Substitutions in a nanobody modelled against a 2'-5' RNA ligase family protein

The target was a 2'-5' RNA ligase family protein, and the binder was a 121-residue nanobody, numbered sequentially along its chain. Every structure and every effect on binding described here came from computation, not experiment.

Target sequence: MYAIIATFDRVFTNKITELQNELTNVIGTNQLAGVEPHITLADYNELDVHLYTEKLGEFVAIQENMDAVTFPSVGIFPTNGTVFLAPTVTSELLKLHHSYHDYFKTFHDNPNSYYVPGKWVPHCTIANRLHTKQFLSVLEYIYEKFDFVTASIEKLKLIKVNYENGSAISSSILAEYNLKRMETSR

Starting nanobody: QVQLVESGGGSVQAGGSLRLSCAASGVTSSIFVMGWFRQAPGKQREFVAAIFPSDGSTYYADSVKGRFTITRDNAKNTMYLQMDSLKPEDTAVYYCNAGVRVTSITYDFYWGQGTQVTVSS

The predicted pose of the binder on its target:
Amino acid sequence: MYAIIATFDRVFTNKITELQNELTNVIGTNQLAGVEPHITLADYNELDVHLYTEKLGEFVAIQENMDAVTFPSVGIFPTNGTVFLAPTVTSELLKLHHSYHDYFKTFHDNPNSYYVPGKWVPHCTIANRLHTKQFLSVLEYIYEKFDFVTASIEKLKLIKVNYENGSAISSSILAEYNLKRMETSR
Amino acid sequence: QVQLVESGGGSVQAGGSLRLSCAASGVTSSIFVMGWFRQAPGKQREFVAAIFPSDGSTYYADSVKGRFTITRDNAKNTMYLQMDSLKPEDTAVYYCNAGVRVTSITYDFYWGQGTQVTVSS
């Protein structure tokens, strides 16, 4: 299984990583602890990684800078026991996602994907596989500690995700593209 | 390191033409894409056009399709933007950029200093 993810600036990433680690103290085990905070744009069953990576370079080359993404609220996916940070769904965020899927339509191979246009609920997962008591404890913790947060999308990354018994057990980065267009090298 | 130098900017009346050039130097074998962005006063930098050395394929912003043509001279590592039927809304600083493979999995972008294009009514 492959996924294309958007990742964020270091300040936001460190803040959410800390939250993921603190949730271990709240629920005993948080499977998101140590997982890089991200928003998933698409998933694939199989990829020609070389061809995909070449096309990803083409796509990134045409992307414009985005305003900062804000996360004013939290949401849940009750089916998976998931709690996530919900971004403001701006026209810029939807355009990034829609233009991605237009450019990569020939790679589409997952008919049950929730990451396609019209089904996509953008989210940054902070805990998953929660049963009811854990879920209530996580919400209480977030209510007491949650601050309005902003982030810059800095990279697009292609990851390979390994599953065992329907559960993600490991991932590796296959390609990463920096989206910062205003930096000059020194 | 990749260095990019733009040239060919200037002033022209609406309906006129200009040709921009971007010369790449340094470790140019790692370039996978070259392109143009532009920024008008008070606006965000926007994409204009790109060309991919591997297959020569091109991509254009909708606002310039049919009017602008991007080409590349592989022997000189130089990219060109032919701008025809220019409009006042094309007035901007035009930036050359190049996408570079930094490691086997990491890709980054380098930018030129920009060249001014002014289209008067």

In the starting model, the nanobody's CDR3 ran along a target strand, with I105 and Y107 making backbone hydrogen bonds to target E176 and Y107 another to N178. Binder F32, V33, F52 and F109 rested against a target helix, between G57 and A61. Framework residues F37 and F47 covered the end of that helix and the loop after it, while Q44 hydrogen-bonded to target D67. Two acidic binder residues, E46 and D55, lay near like charges on target E64 and E58. This design served as the first lead.

1. F109→D replaced a CDR3 ring that lay against V60 and A61 of the target helix. It was expected to hurt binding badly, and the complex could not be modelled with confidence. A short, charged side chain is probably a poor cover for these nonpolar residues.

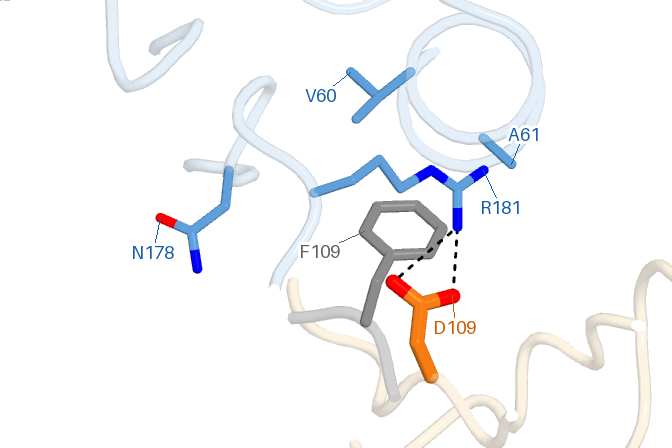
F109→D near target V60, A61, N178 and R181, with the old side chain gray, the new one orange and target residues blue. Here and below, any dashes link polar atoms that lie close in one sampled model; some don't hold up in repeat predictions, and the text doesn't count them.

2. F109→K put a long, positive side chain in place of the same ring over target V60 and A61. This too was expected to hurt greatly, and no reliable binding position emerged. With either charge faring poorly, the loss of the flat, nonpolar surface was a likely cause.

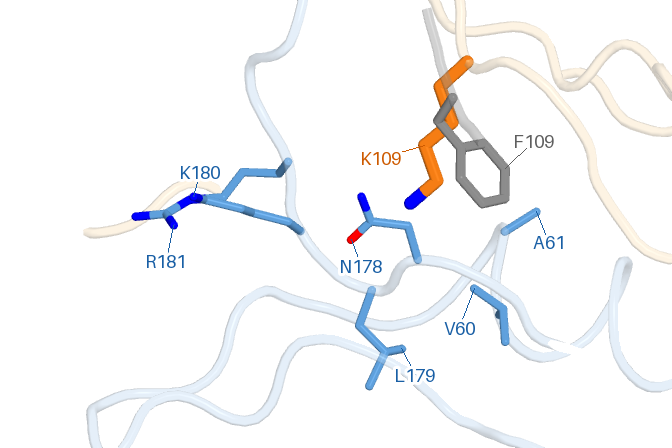
F109→K with target V60, A61 and N178 through R181.

3. Y107→I changed a CDR3 residue whose side chain touched target T53 and Y177 and whose backbone paired with the strand. The model expected it to hurt severely and could not place the nanobody convincingly. Isoleucine can make the same backbone bonds, so the ring's reach and breadth may have been what was missed.

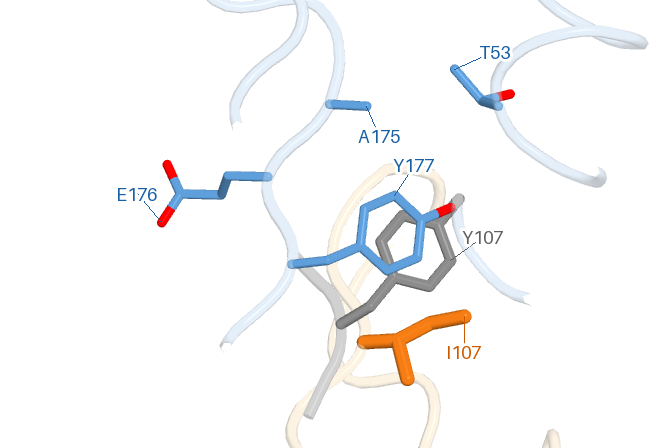
Y107→I with target T53, E176 and Y177.

4. The trial of D108→L swapped a CDR3 aspartate resting on target N178 for a nonpolar residue of similar size. It was expected to hurt. Leucine still touched N178, but it offered that polar amide no hydrogen-bonding partner, which may explain the loss.

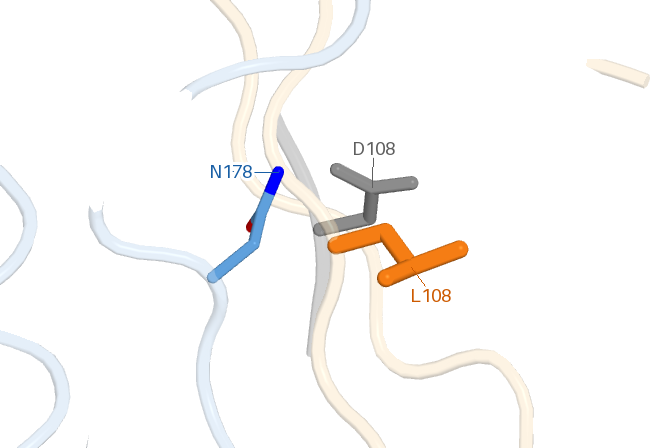
D108→L beside target N178.

5. F109→Y added a hydroxyl to the ring lying on target V60 and A61. This substitution was expected to help, and the variant became the current lead. Tyrosine kept both contacts, reached target K180 and hydrogen-bonded to the backbone of G57. That bond, gained without giving up the ring, plausibly outweighed two contacts lost elsewhere: binder F32 with target Y177, and binder Y107 with target T53.

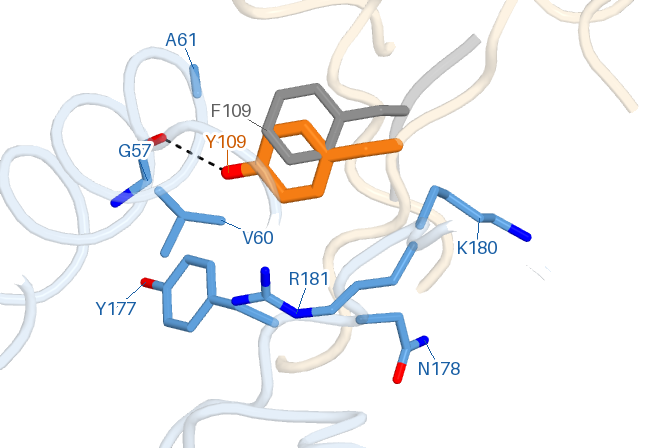
F109→Y with target G57, V60, A61 and K180.

6. In CDR1, F32→Y added a hydroxyl to a ring that sat on target G57. It was expected to hurt considerably. Yet Y32 touched both G57 and target Y177, and binder Y109 gained a hydrogen bond to the backbone of target A61. These contacts did not explain the result, though burying an unpaired hydroxyl can be costly.

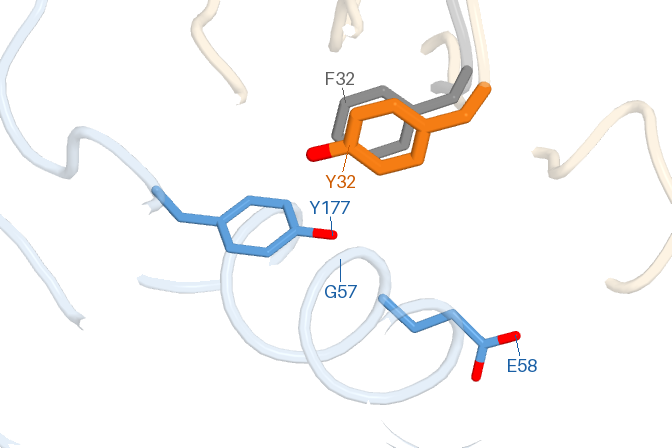
F32→Y with target G57, E58 and Y177.

7. Y59→R exchanged a CDR2 tyrosine, which in the current lead leaned on target I62, for a flexible, positive residue. The change was expected to help and was carried forward alongside Y109. Arginine only grazed target I62 and Y103, so direct contact gave no clear reason. Its charge may have suited a target surface rich in glutamates, although no salt bridge appeared.

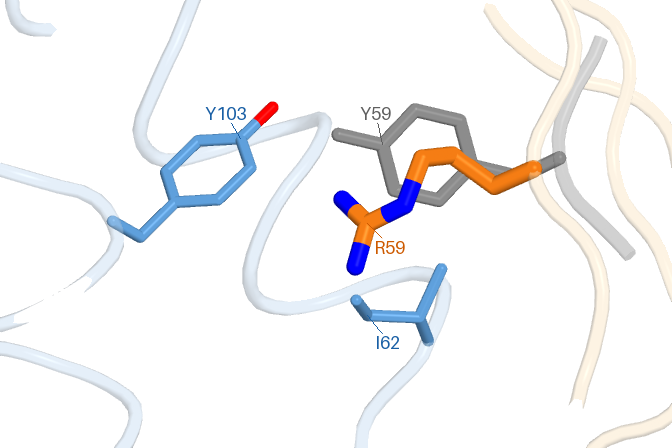
Y59→R with target I62 and Y103.

8. Y109→L removed both ring and hydroxyl. In the current lead, this tyrosine bonded to target G57, lay against V60, A61 and R181, and paired its backbone with M182. The substitution was expected to hurt a great deal. Leucine merely brushed target V60, N178, L179 and R181, suggesting that a nonpolar side chain also needed the right size and shape here.

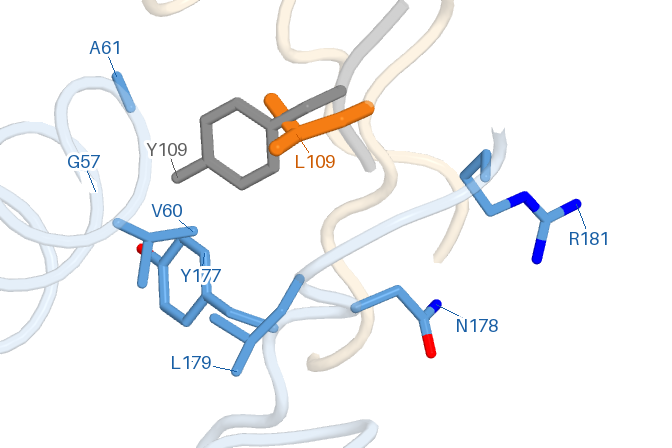
Y109→L with target G57, V60, A61, L179 and R181.

9. Y109→H tried a smaller, more polar ring in place of the tyrosine spanning target G57, V60, A61 and R181. Binding was expected to be badly hurt. Histidine made only faint contact with target V60, A61 and N178, and binder F37 lost its hold on target Q63 and E64. The ring was probably too small to fill the site or reach G57.

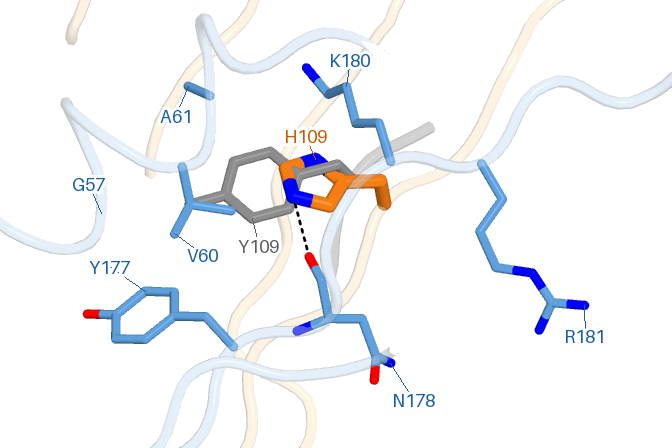
Y109→H with target G57, V60, A61 and R181.

10. D108→L was tried again, now in a lead whose aspartate hydrogen-bonded to target N178. This time it was expected to hurt heavily. Leucine touched N178 without bonding to it, and a new contact between binder Y109 and target Y177 did not compensate. Having a hydrogen bond to lose may have made the same substitution costlier than before.

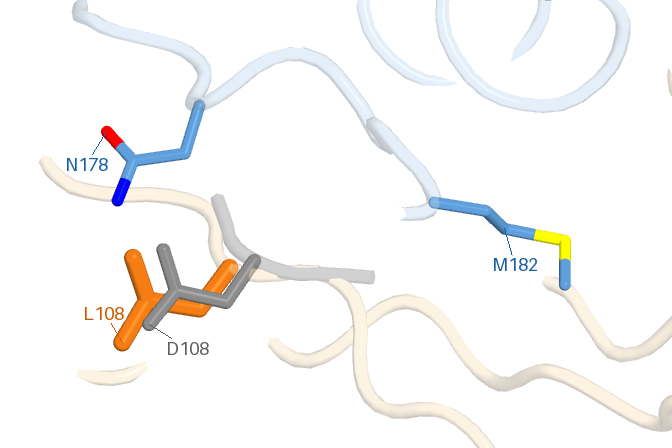
D108→L with target N178 and M182.

11. F52→K placed a positive charge in CDR2, where phenylalanine had rested on target E58. The expected effect was to hurt binding sharply. Lysine did form salt bridges with target E54 and E58, but contacts shifted elsewhere, with binder F37 leaving target E64 and binder W111 leaving target R181. Salt bridges exposed to water often gain little, and these apparently could not replace the ring's packing.

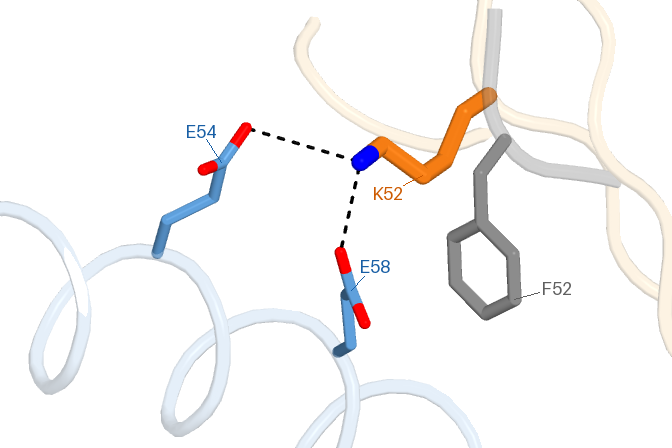
F52→K with target E54 and E58.

12. I105→V shortened by one carbon a CDR3 side chain that touched target L174, at a residue backbone-bonded to E176. It was expected to hurt. Both interactions survived, while binder W111 traded contact with target R181 for M182. The smaller valine probably covered L174 less fully.

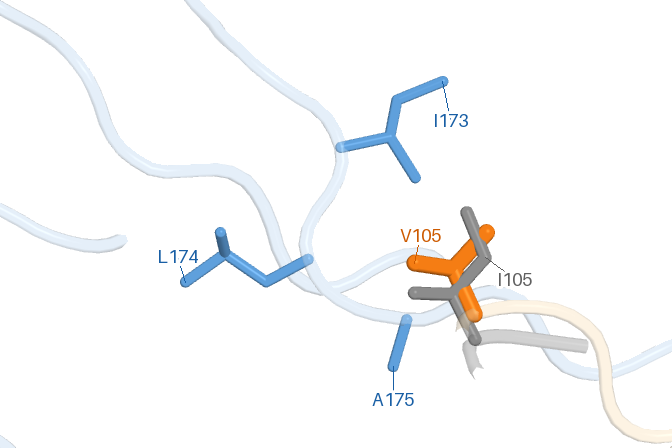
I105→V with target I173, L174 and A175.

13. T106→P altered a CDR3 threonine that both touched target E176 and hydrogen-bonded to it. This was expected to hurt severely, and the model settled on no trustworthy arrangement. Proline lacks the hydroxyl and restricts the backbone, so it may also have disturbed the strand pairing of its neighbours, I105 and Y107.

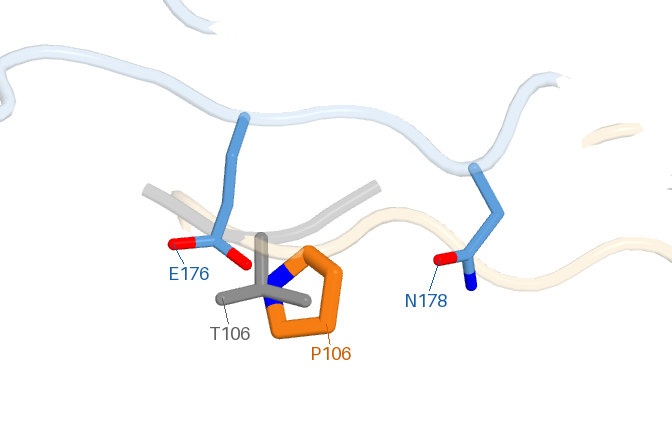
T106→P with target E176 and N178.

14. With F52→H, a smaller, polar ring replaced the phenylalanine on target E58. The substitution was expected to hurt greatly, leaving the binding position uncertain. Taken with the lysine result, this suggested that a broad, nonpolar face mattered more here than a polar partner for the glutamate.

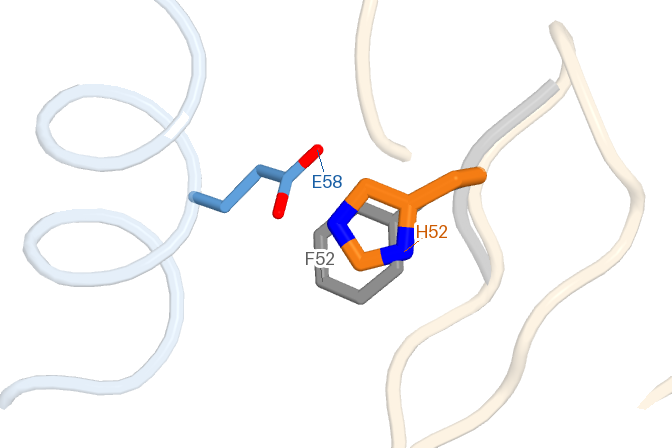
F52→H near target E58, with the variant laid onto the earlier design's pose.

15. V33→A trimmed a CDR1 side chain that pressed on target A61. It was expected to help, and it joined Y109 and R59 in the current lead. Alanine scarcely touched A61, while framework Q113 gained a hydrogen bond to the backbone of target T184. Less bulk against the helix may have let the nanobody settle more favorably, though the link to that distant bond was unclear.

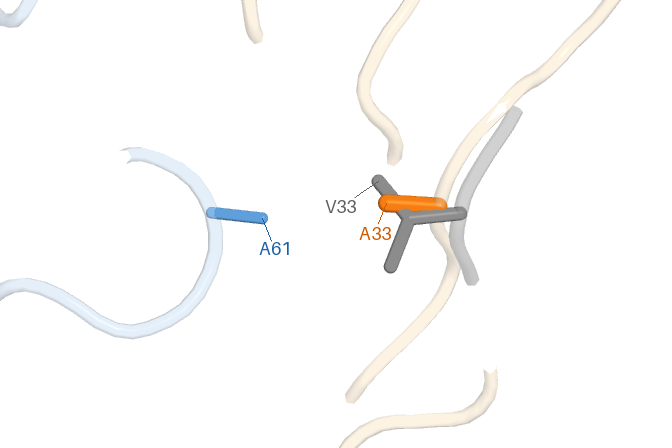
V33→A beside target A61.

16. D108→Y put a large ring in place of the aspartate, which by then lay against target M182. The model expected this to hurt. Tyrosine touched target N178 instead, and binder W111 and Q113 both lost hydrogen bonds to the backbone of target T184. Like leucine, it lacked aspartate's compact, charged end, and its bulk may have displaced the nearby target loop.

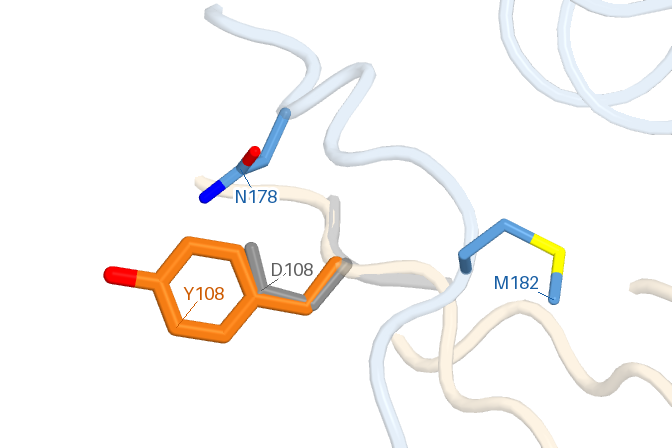
D108→Y with target N178 and M182.

17. A50→Y enlarged a CDR2 residue that had only skimmed target I62. It was expected to hurt. Tyrosine packed against target A61 and I62, and binder F37 and N97 reached target K180, but binder Q44, D108 and Y109 lost their contacts with target D67, M182 and R181, respectively. The added bulk seemed to shift the interface at a net cost.

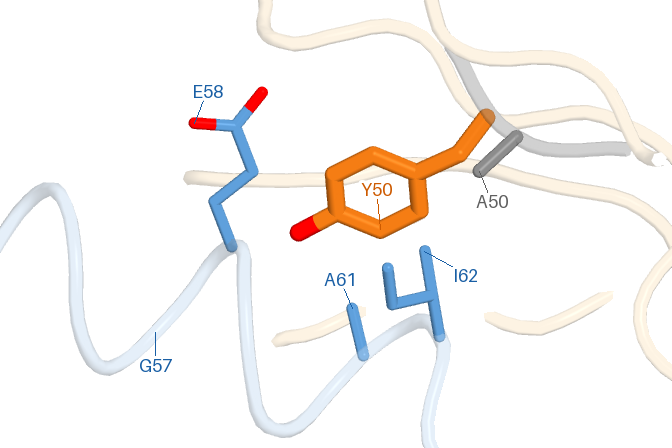
A50→Y with target G57, E58, A61 and I62.

The best design overall was the lead from trial 15, carrying V33→A/Y59→R/F109→Y. Its interface was modelled with confidence, and it was predicted to bind far better than the starting nanobody.

Final nanobody: QVQLVESGGGSVQAGGSLRLSCAASGVTSSIFAMGWFRQAPGKQREFVAAIFPSDGSTRYADSVKGRFTITRDNAKNTMYLQMDSLKPEDTAVYYCNAGVRVTSITYDYYWGQGTQVTVSS

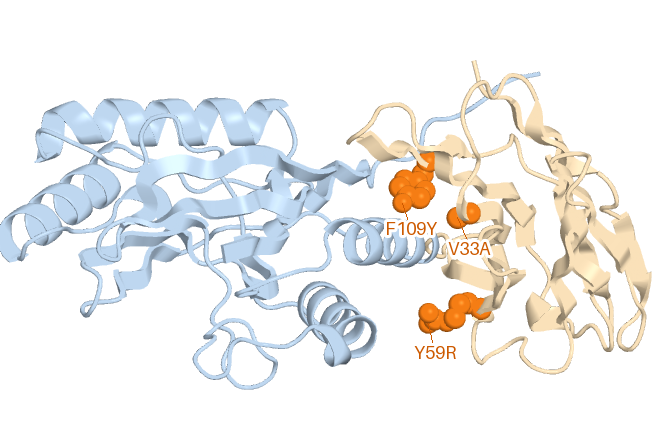
The whole final complex, with the target pale blue, the binder pale orange and the side chains that differ from the start as orange spheres.

For this target, the predictions favored a CDR3 paired backbone to backbone with the strand at E176 and N178. That stretch did best with isoleucine at binder position 105, a hydrogen-bonding threonine at 106, an aromatic ring at 107 and aspartate at 108. Position 109 called for a large aromatic ring over target V60 and A61, preferably tyrosine, whose hydroxyl could reach the backbone of G57.

Along the target helix, the predictions favored phenylalanine at binder positions 32 and 52, small residues at 33 and 50, and arginine at 59, which lay against target Y103 in the final model. The framework also contributed, although it was never varied: F37 and F47 covered target I62 and E64, R45 formed a salt bridge with target E183, and W111 paired with the backbone of target M182 and T184.

The changes to avoid, by these predictions, were charged or smaller residues at 109, proline at 106, leucine or tyrosine at 108, a hydroxyl at 32, bulk at 50, and trading the ring at 52 for a polar group, even one that formed salt bridges.